The starting design is a 63-residue minibinder that rests two helices against HmoA, a heme-degrading monooxygenase from Alphaproteobacteria. The target sequence may cover just one domain.

Target: MTPTNRLRSAIAATALTMASPAAADVTLINVFEVPAGQEQRAIAAWEEARDFLKTQPGYVTTTLHQAVTPDARFALINVATWTSAEAFAEATRRMREAGVFPAIEGLKINPALYRVVRGDESGTPEQD

Starting design: DPNMLIFIQMELQYMSHVSNMSPEQRKEAFRILDKAEENMDEMTEEEMEEAFEELMRILQSPQ

The predicted pose of the binder on its target:
């Protein structure tokens, strides 16, 4: 059972409905736990998804990171930028309809959308 | 739009479970997601939350 008040409350739906669709990019961070020996299959599946998603409206960029040490819990981490959460949702809907998703037993996928709240460029104001 | 945010969360949950769903679970998840997307302008927030909960029951079922 999940702690059920969680993500819906944390998204603060009112704040997002008040924001312009063009107010800020969103970052997708997708964290993968990959069964031993399945890393190359996971990367290939990710490449199929990337090839689909890069054609979609609102796609900006993506990078896939592989853990440097072999015992890292998250063997792969994807960081992508989309022009809006709505564009991301429409792209993933189209990808779902196209049947482009990994079929790797034991692969654990943990995506969420993020905004930048701090960086290393001091003095730059963060938008509310 | 609270309904769009709930739908985005539904898509994220689908993504997080897709590699471990049976064909029947995937079909049911599709039905729920498509219905929510097609009807969200007419649905109350409570109805969207119920759709989210229905999706989670499918996604969290044993195979």
């Amino acid at each position: 059972m999940t702690p059920t008040n969680r993500l819906r409350s944390a998204i603060a739906a009112t704040a997002l409905t008040m924001a312009s669709p063009a107010a800020a990019d969103v970052t997708l961070i997708n964290v993968f736990e990959v069964p031993a020996g399945q890393e190359q299959r996971a990367i290939a599946a990710w490449e199929e998804a990337r090839d689909f998603l890069k054609t979609q409206p609102g796609y900006v960029t993506t990078t896939l990171h592989q853990a440097v040490t072999p015992d890292a819990r998250f063997a792969l981490i994807n960081v992508a930028t989309w022009t809006s959460a709505e564009a991301f949702a429409e792209a993933t809907r189209r990808m779902r309809e196209a049947g482009v998703f990994p079929a790797i037993e034991g692969l654990k996928i943990n995506p969420a959308l993020y905004r930048v709240v701090r960086g290393d460029e001091s003095g730059t104001p963060e938008q509310d | 739009d609270p309904n769009m945010l709930i739908f985005i969360q539904m898509e994220l949950q689908y993504m997080s479970h897709v590699s471990n769903m049976s064909p029947e679970q995937r079909k049911e998840a599709f039905r729920i997601l498509d219905k929510a997307e097609e009807n969200m302008d007419e649905m109350t927030e409570e109805e969207m939350e119920e759709a989210f909960e229905e999706l989670m029951r499918i996604l969290q079922s044993p195979q």

On the binder's first helix, Leu12 and Met15 pack against the target's Phe88 and Pro111. The binder's Glu11 and Asp34, one from each helix, form salt bridges with Arg96 on a target helix. Between the binder's helices, Ser19 and Asn20 reach the target loop around Leu107. Below, residues numbered under 64 are the binder's and the rest are the target's.

All structures and binding outcomes here come from computation, not from experiment. Each design is compared with the parent sequence, the best one so far.

## Design 1

What is your verdict on Ser19His/Phe30His: a help, a hindrance or neither? A help to predicted binding, so both mutations enter the parent sequence. Ser19 packed only on Leu107, whereas His19 also reaches Pro102 and Ile104 and hydrogen-bonds to their backbones. His30 keeps the packing on Arg96, and the binder's Arg26 gains a hydrogen bond to the Phe101 backbone. A better grip on the target loop may explain the gain.

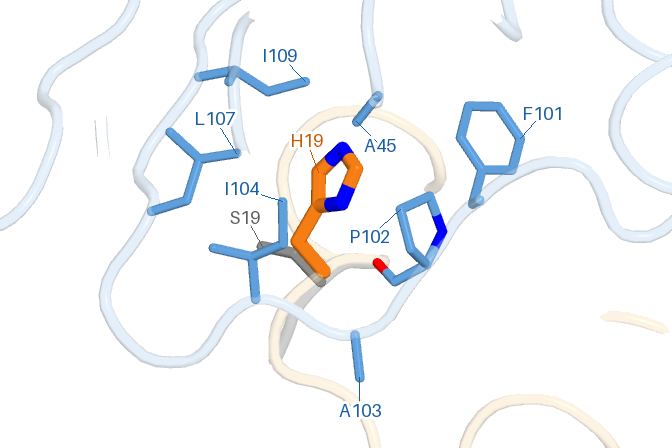
Ser19His near the target's Pro102, Ile104 and Leu107, with the old side chain gray, the new one orange and target residues blue. Throughout, dashed lines are the polar contacts of just the one model drawn; the description keeps to bonds found in a majority of the models.

## Design 2

Would you expect Phe7Leu/Glu37Asp to improve, impair or maintain binding? It likely maintains it, and the parent sequence stays. Leu7 loses a marginal contact with Arg96. On the second helix, Asp37 adds a salt bridge to Arg93 but remains near the like-charged Glu90, which may offset the attraction.

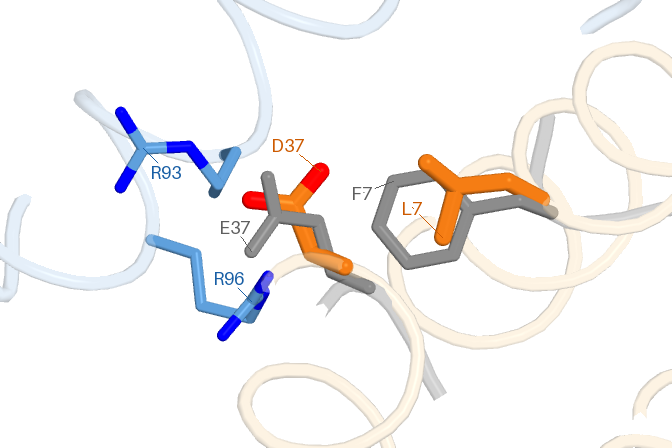
Phe7Leu and Glu37Asp beside the target's Arg93 and Arg96.

## Design 3

How would you describe the impact of Met4Glu/Ser16Gly? Negligible for predicted binding, so neither is kept. Both first-helix positions loosen their packing, 4 on Glu86 and 16 on Ile109, while Met15 gains Phe101. The weakened contacts may be minor, or the gain may compensate.

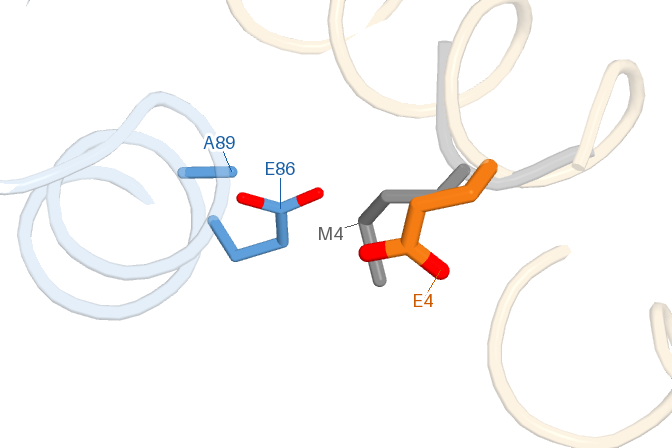
Met4Glu near the target's Glu86 and Ala89.

## Design 4

Is Glu11Pro/His30Ile worse at binding than the parent sequence? Yes, it is predicted to be far worse, with no reliable placement on the target. Proline removes Glu11's salt bridge to Arg96 and tends to disrupt helices. Isoleucine replaces a ring that packed on the same arginine, so either could be responsible.

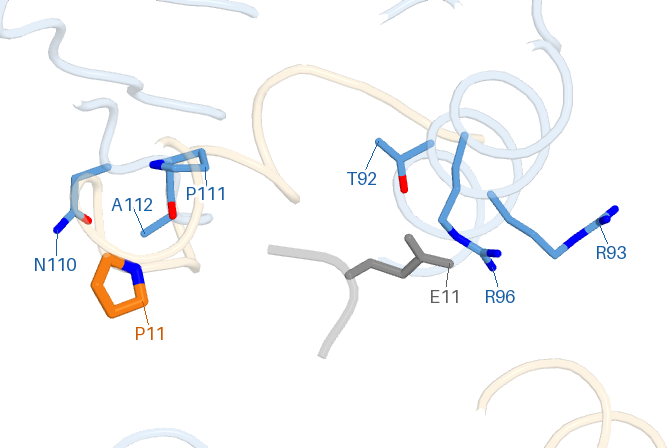
Glu11Pro laid onto the earlier pose, near the target's Arg93 and Arg96.

## Design 5

Does Tyr14Thr/Glu37Gln help, hinder or do neither? It greatly hinders predicted binding, leaving the binder's position uncertain. Tyr14 packed on Arg96 and Phe101, a span that short, branched threonine probably cannot cover. Gln37 removes a charge beside Glu90 and looks milder, though it is not tested alone.

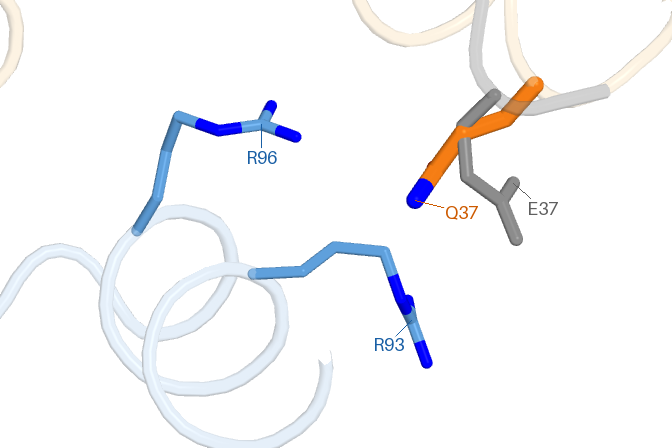
Glu37Gln laid onto the earlier pose, by the target's Arg93 and Arg96.

## Design 6

Can you estimate whether Arg26Lys/Glu37His improves, impairs or maintains binding? It likely improves it, and both mutations are carried forward. His37 still packs on Arg93 without putting a negative charge near Glu90, while Glu11 gains packing on Arg96. These changes plausibly outweigh the loss of Arg26's hydrogen bond to Phe101, which Lys26 only grazes.

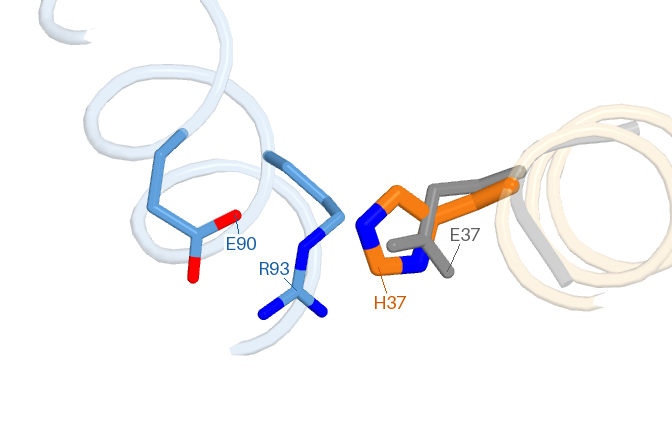
Glu37His beside the target's Glu90 and Arg93.

## Design 7

What impact would you expect from Glu11Tyr/His37Asp? A strongly negative one on predicted binding, and no convincing complex emerges. Tyrosine cannot replace Glu11's salt bridge to Arg96. Aspartate was tolerated at position 37 in design 2, which points suspicion at position 11.

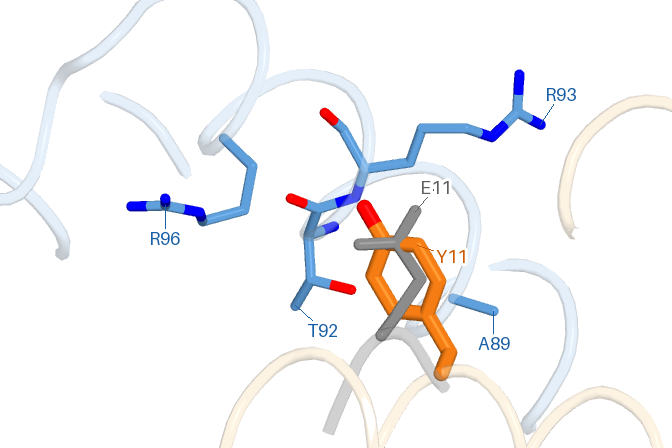
Glu11Tyr near the target's Thr92, Arg93 and Arg96.

## Design 8

Does Tyr14Asn/Lys26Arg bind less well than the parent sequence? Yes, far less well in the prediction, which finds no dependable arrangement. Arg26 belonged to an earlier parent sequence, so the likelier cause is losing the aromatic ring that Tyr14 laid against Arg96.

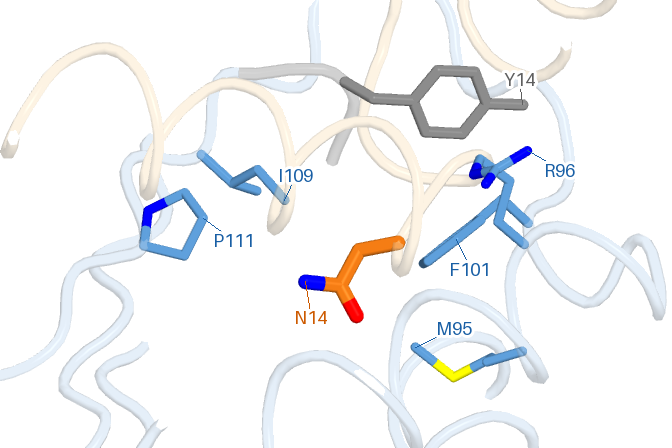
Tyr14Asn laid onto the earlier pose, near the target's Arg96 and Phe101.

## Design 9

Would you call Glu11Leu/His30Phe a help, a hindrance or neither? A large hindrance to predicted binding, with the binder's placement unresolved. Phe30 packed on Arg96 in the starting design, so it seems the lesser suspect. Leucine offers bulk similar to glutamate's but no charge to pair with that arginine.

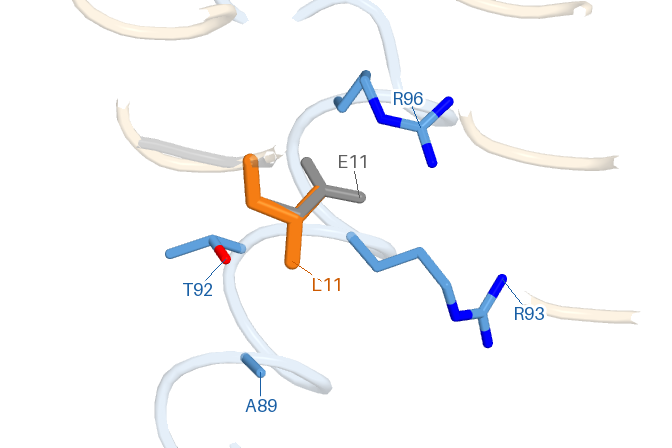
Glu11Leu laid onto the earlier pose, near the target's Arg93 and Arg96.

## Design 10

Should Glu11Lys/Asn20Gln improve, impair or maintain binding? It likely impairs it severely, and no trustworthy pose is found. Lysine would bring a positive charge toward Arg93 and Arg96. Glutamine also lengthens the loop residue that hydrogen-bonded to the Gly106 and Leu107 backbones, possibly spoiling that fit.

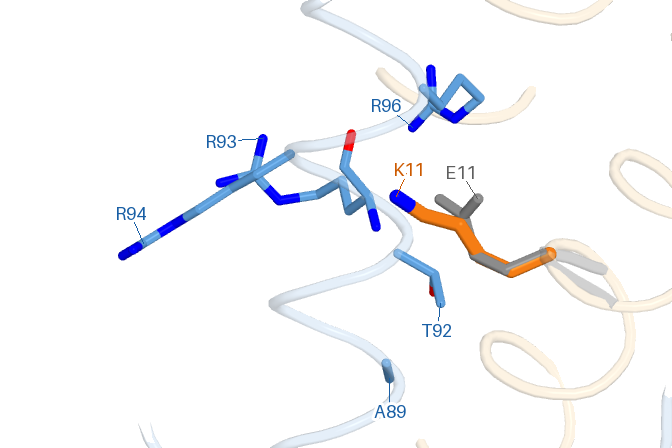
Glu11Lys laid onto the earlier pose, near the target's Arg93 and Arg96.

## Design 11

How would you rate the effect of Glu11Asp/Ser16Thr? Strongly negative for predicted binding. Asp11 keeps the Arg96 salt bridge but loses Arg93, and Thr16 packs on Ile109 instead of Pro111. The binder shifts, taking Leu12 off Ala112 and Met15 off Thr92. Glutamate's length may therefore matter along with its charge, although threonine could share the blame.

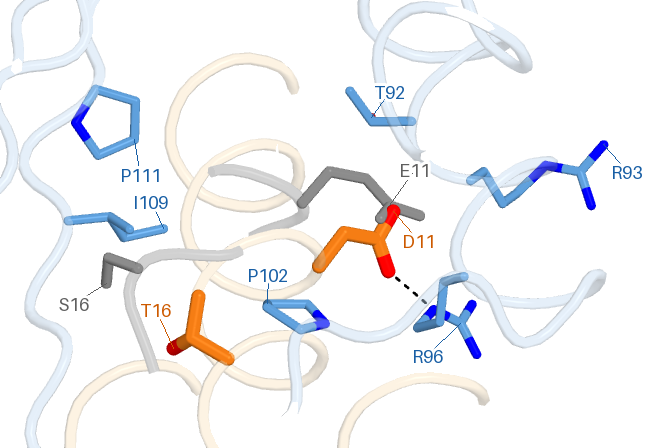
Glu11Asp and Ser16Thr with the target's Arg93, Arg96, Ile109 and Pro111.

## Design 12

Is Phe7Glu/His30Trp a weaker binder than the parent sequence? Yes, it is predicted to be much weaker, and its pose is uncertain. Phe7 packed on Arg93 and His30 on Arg96. Glutamate gives up the first ring and tryptophan may crowd the second site, but their effects cannot be separated.

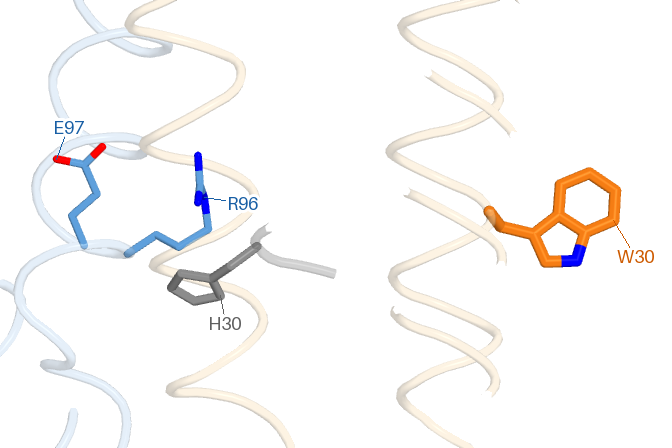
His30Trp laid onto the earlier pose, by the target's Arg96 and Glu97.

## Design 13

What is your call on Asn20Leu/Asp34Trp: help, hindrance or neither? A major hindrance to predicted binding. Leu20 loses the hydrogen bonds to the Gly106 and Leu107 backbones, and Trp34 gives up the Arg96 salt bridge while only brushing Glu97. A new hydrogen bond from His37 to Glu90 apparently cannot replace these two polar anchors.

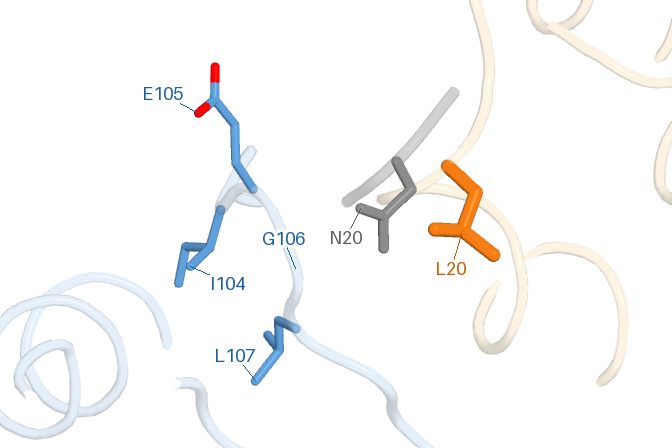
Asn20Leu beside the target's Gly106 and Leu107.

## Design 14

Do you expect Asn20Ala/His30Phe to improve, impair or maintain binding? It likely impairs it. Phe30 packs on Arg96 and adds Glu97, but Ala20 makes no lasting contact, and His19 loses its hydrogen bonds to Pro102 and Ile104. A loosened hold on the target loop is a plausible cause.

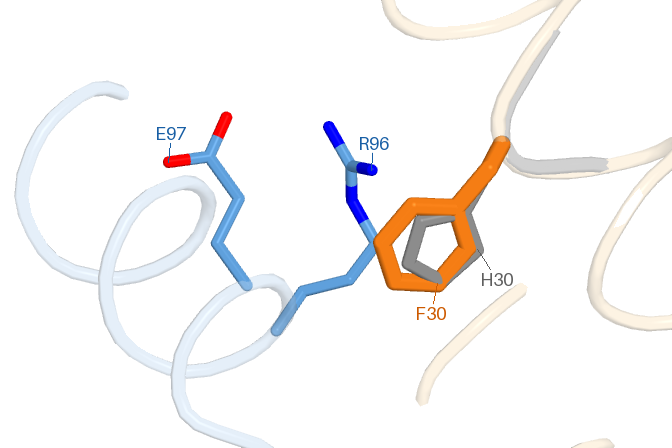
His30Phe by the target's Arg96 and Glu97, with the old binder laid onto the new pose.

## Design 15

How would you judge the impact of Phe7Tyr/Ser16Gln? Positive for predicted binding, and both join the parent sequence. Position 7 moves its packing from Arg93 to Ala89, and position 16 from Pro111 to Ile109. Ile8 gains Phe88 and Leu113, and Met15 trades Thr92 for Ile109. Better nonpolar packing along the first helix may outweigh His19's lost contacts with Phe101 and Pro102.

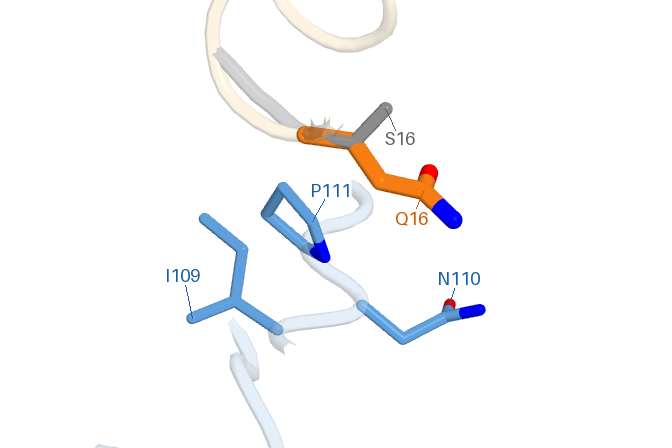
Ser16Gln near the target's Ile109 and Pro111, with the old binder laid onto the new pose.

## Design 16

Is Leu12Ile/Asp34Glu worse at binding than the parent sequence? Yes, it is predicted to be worse. Glu34 forms salt bridges with both Arg93 and Arg96, and Ile12 swaps Ala112 for Leu113. However, Tyr7 loses Ala89, and Ile8 loses Phe88 and Leu113. Isoleucine's branch near the backbone may unseat the helix, a cost the extra salt bridge does not seem to repay.

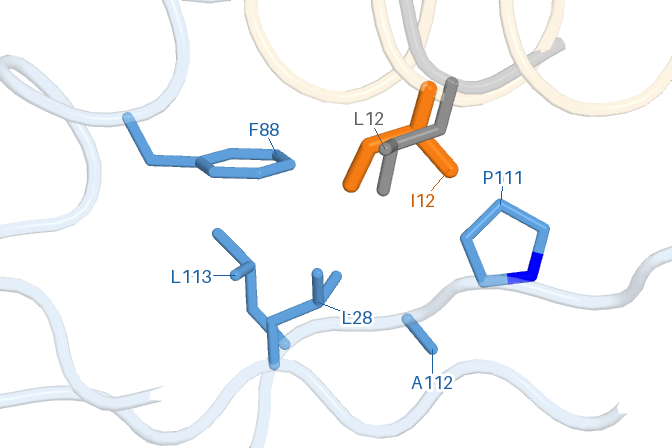
Leu12Ile among the target's Phe88, Pro111, Ala112 and Leu113.

## Design 17

Is His19Asn/His37Tyr a help, a hindrance or neither? Neither, as far as predicted binding goes, so the parent sequence stands. His19 was by now only skimming Leu107, and Asn19 hydrogen-bonds to the Pro102 backbone. Tyr37 keeps Arg93 and hydrogen-bonds to Glu90, while Gln16 loses Ile109. The gains and the loss may roughly cancel.

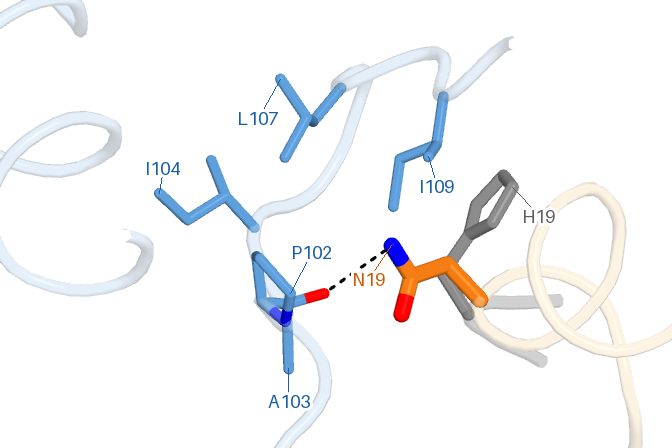
His19Asn near the target's Pro102 and Leu107.

## Design 18

What is your estimate for Tyr7Ala/Glu49Gln: is binding improved, impaired or maintained? Likely impaired, so neither is kept. Position 49, on the third helix, has no steady target contact in either form. Ala7 no longer reaches Ala89, Ile8 loses Phe88 and Leu113, and Glu11 loses its packing on Arg96. Removing the ring is the more probable cause.

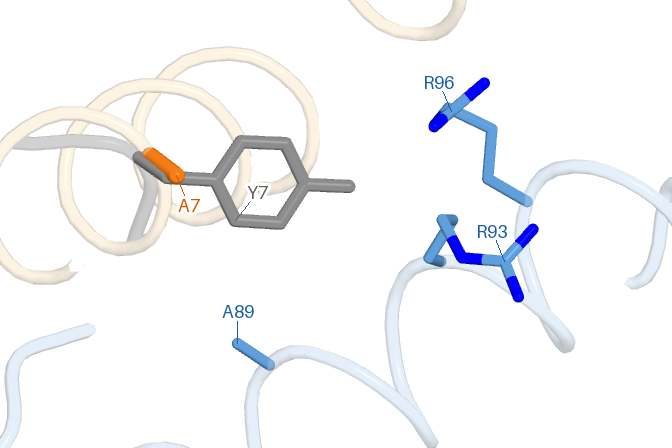
Tyr7Ala near the target's Ala89, Arg93 and Arg96.

## What the predictions favor

The best sequence is design 15, which carries Phe7Tyr/Ser16Gln/Ser19His/Arg26Lys/Phe30His/Glu37His. It is predicted to bind far better than the start, with a confidently modelled interface.

Final design: DPNMLIYIQMELQYMQHVHNMSPEQKKEAHRILDKAHENMDEMTEEEMEEAFEELMRILQSPQ

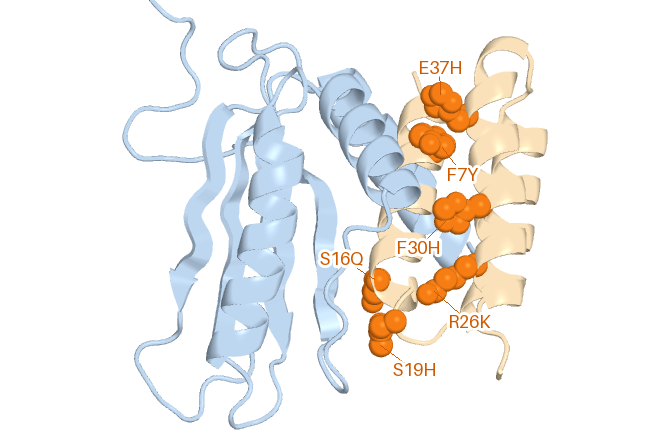
The final complex, with the target pale blue, the binder pale orange and side chains that differ from the start as orange spheres.

Because the mutations come in pairs, each position's preference is an inference. The predictions favor surrounding the target's Arg96 with salt bridges from the binder's Glu11 and Asp34 and packing from Tyr14, His30 and Leu33. Every design that replaces Glu11 or Tyr14 fares far worse, so position 11 seems to need a long acid and position 14 an aromatic ring.

They also favor nonpolar side chains at binder positions 8, 12 and 15 against the target's Phe88, Ile109, Pro111 and Leu113, supported by Tyr7 and Gln16. Position 37 accepts histidine or tyrosine, which pack on Arg93 without repelling Glu90. Position 19 tolerates histidine or asparagine, and Asn20 seems worth keeping, although neither position holds a steady contact in the final model.

The predictions argue against shortening, neutralizing or reversing the charge of Glu11, shrinking Tyr14 or Tyr7, and placing tryptophan at position 30 or 34. An added salt bridge or hydrogen bond appears to offer little if the first helix loses packing in exchange.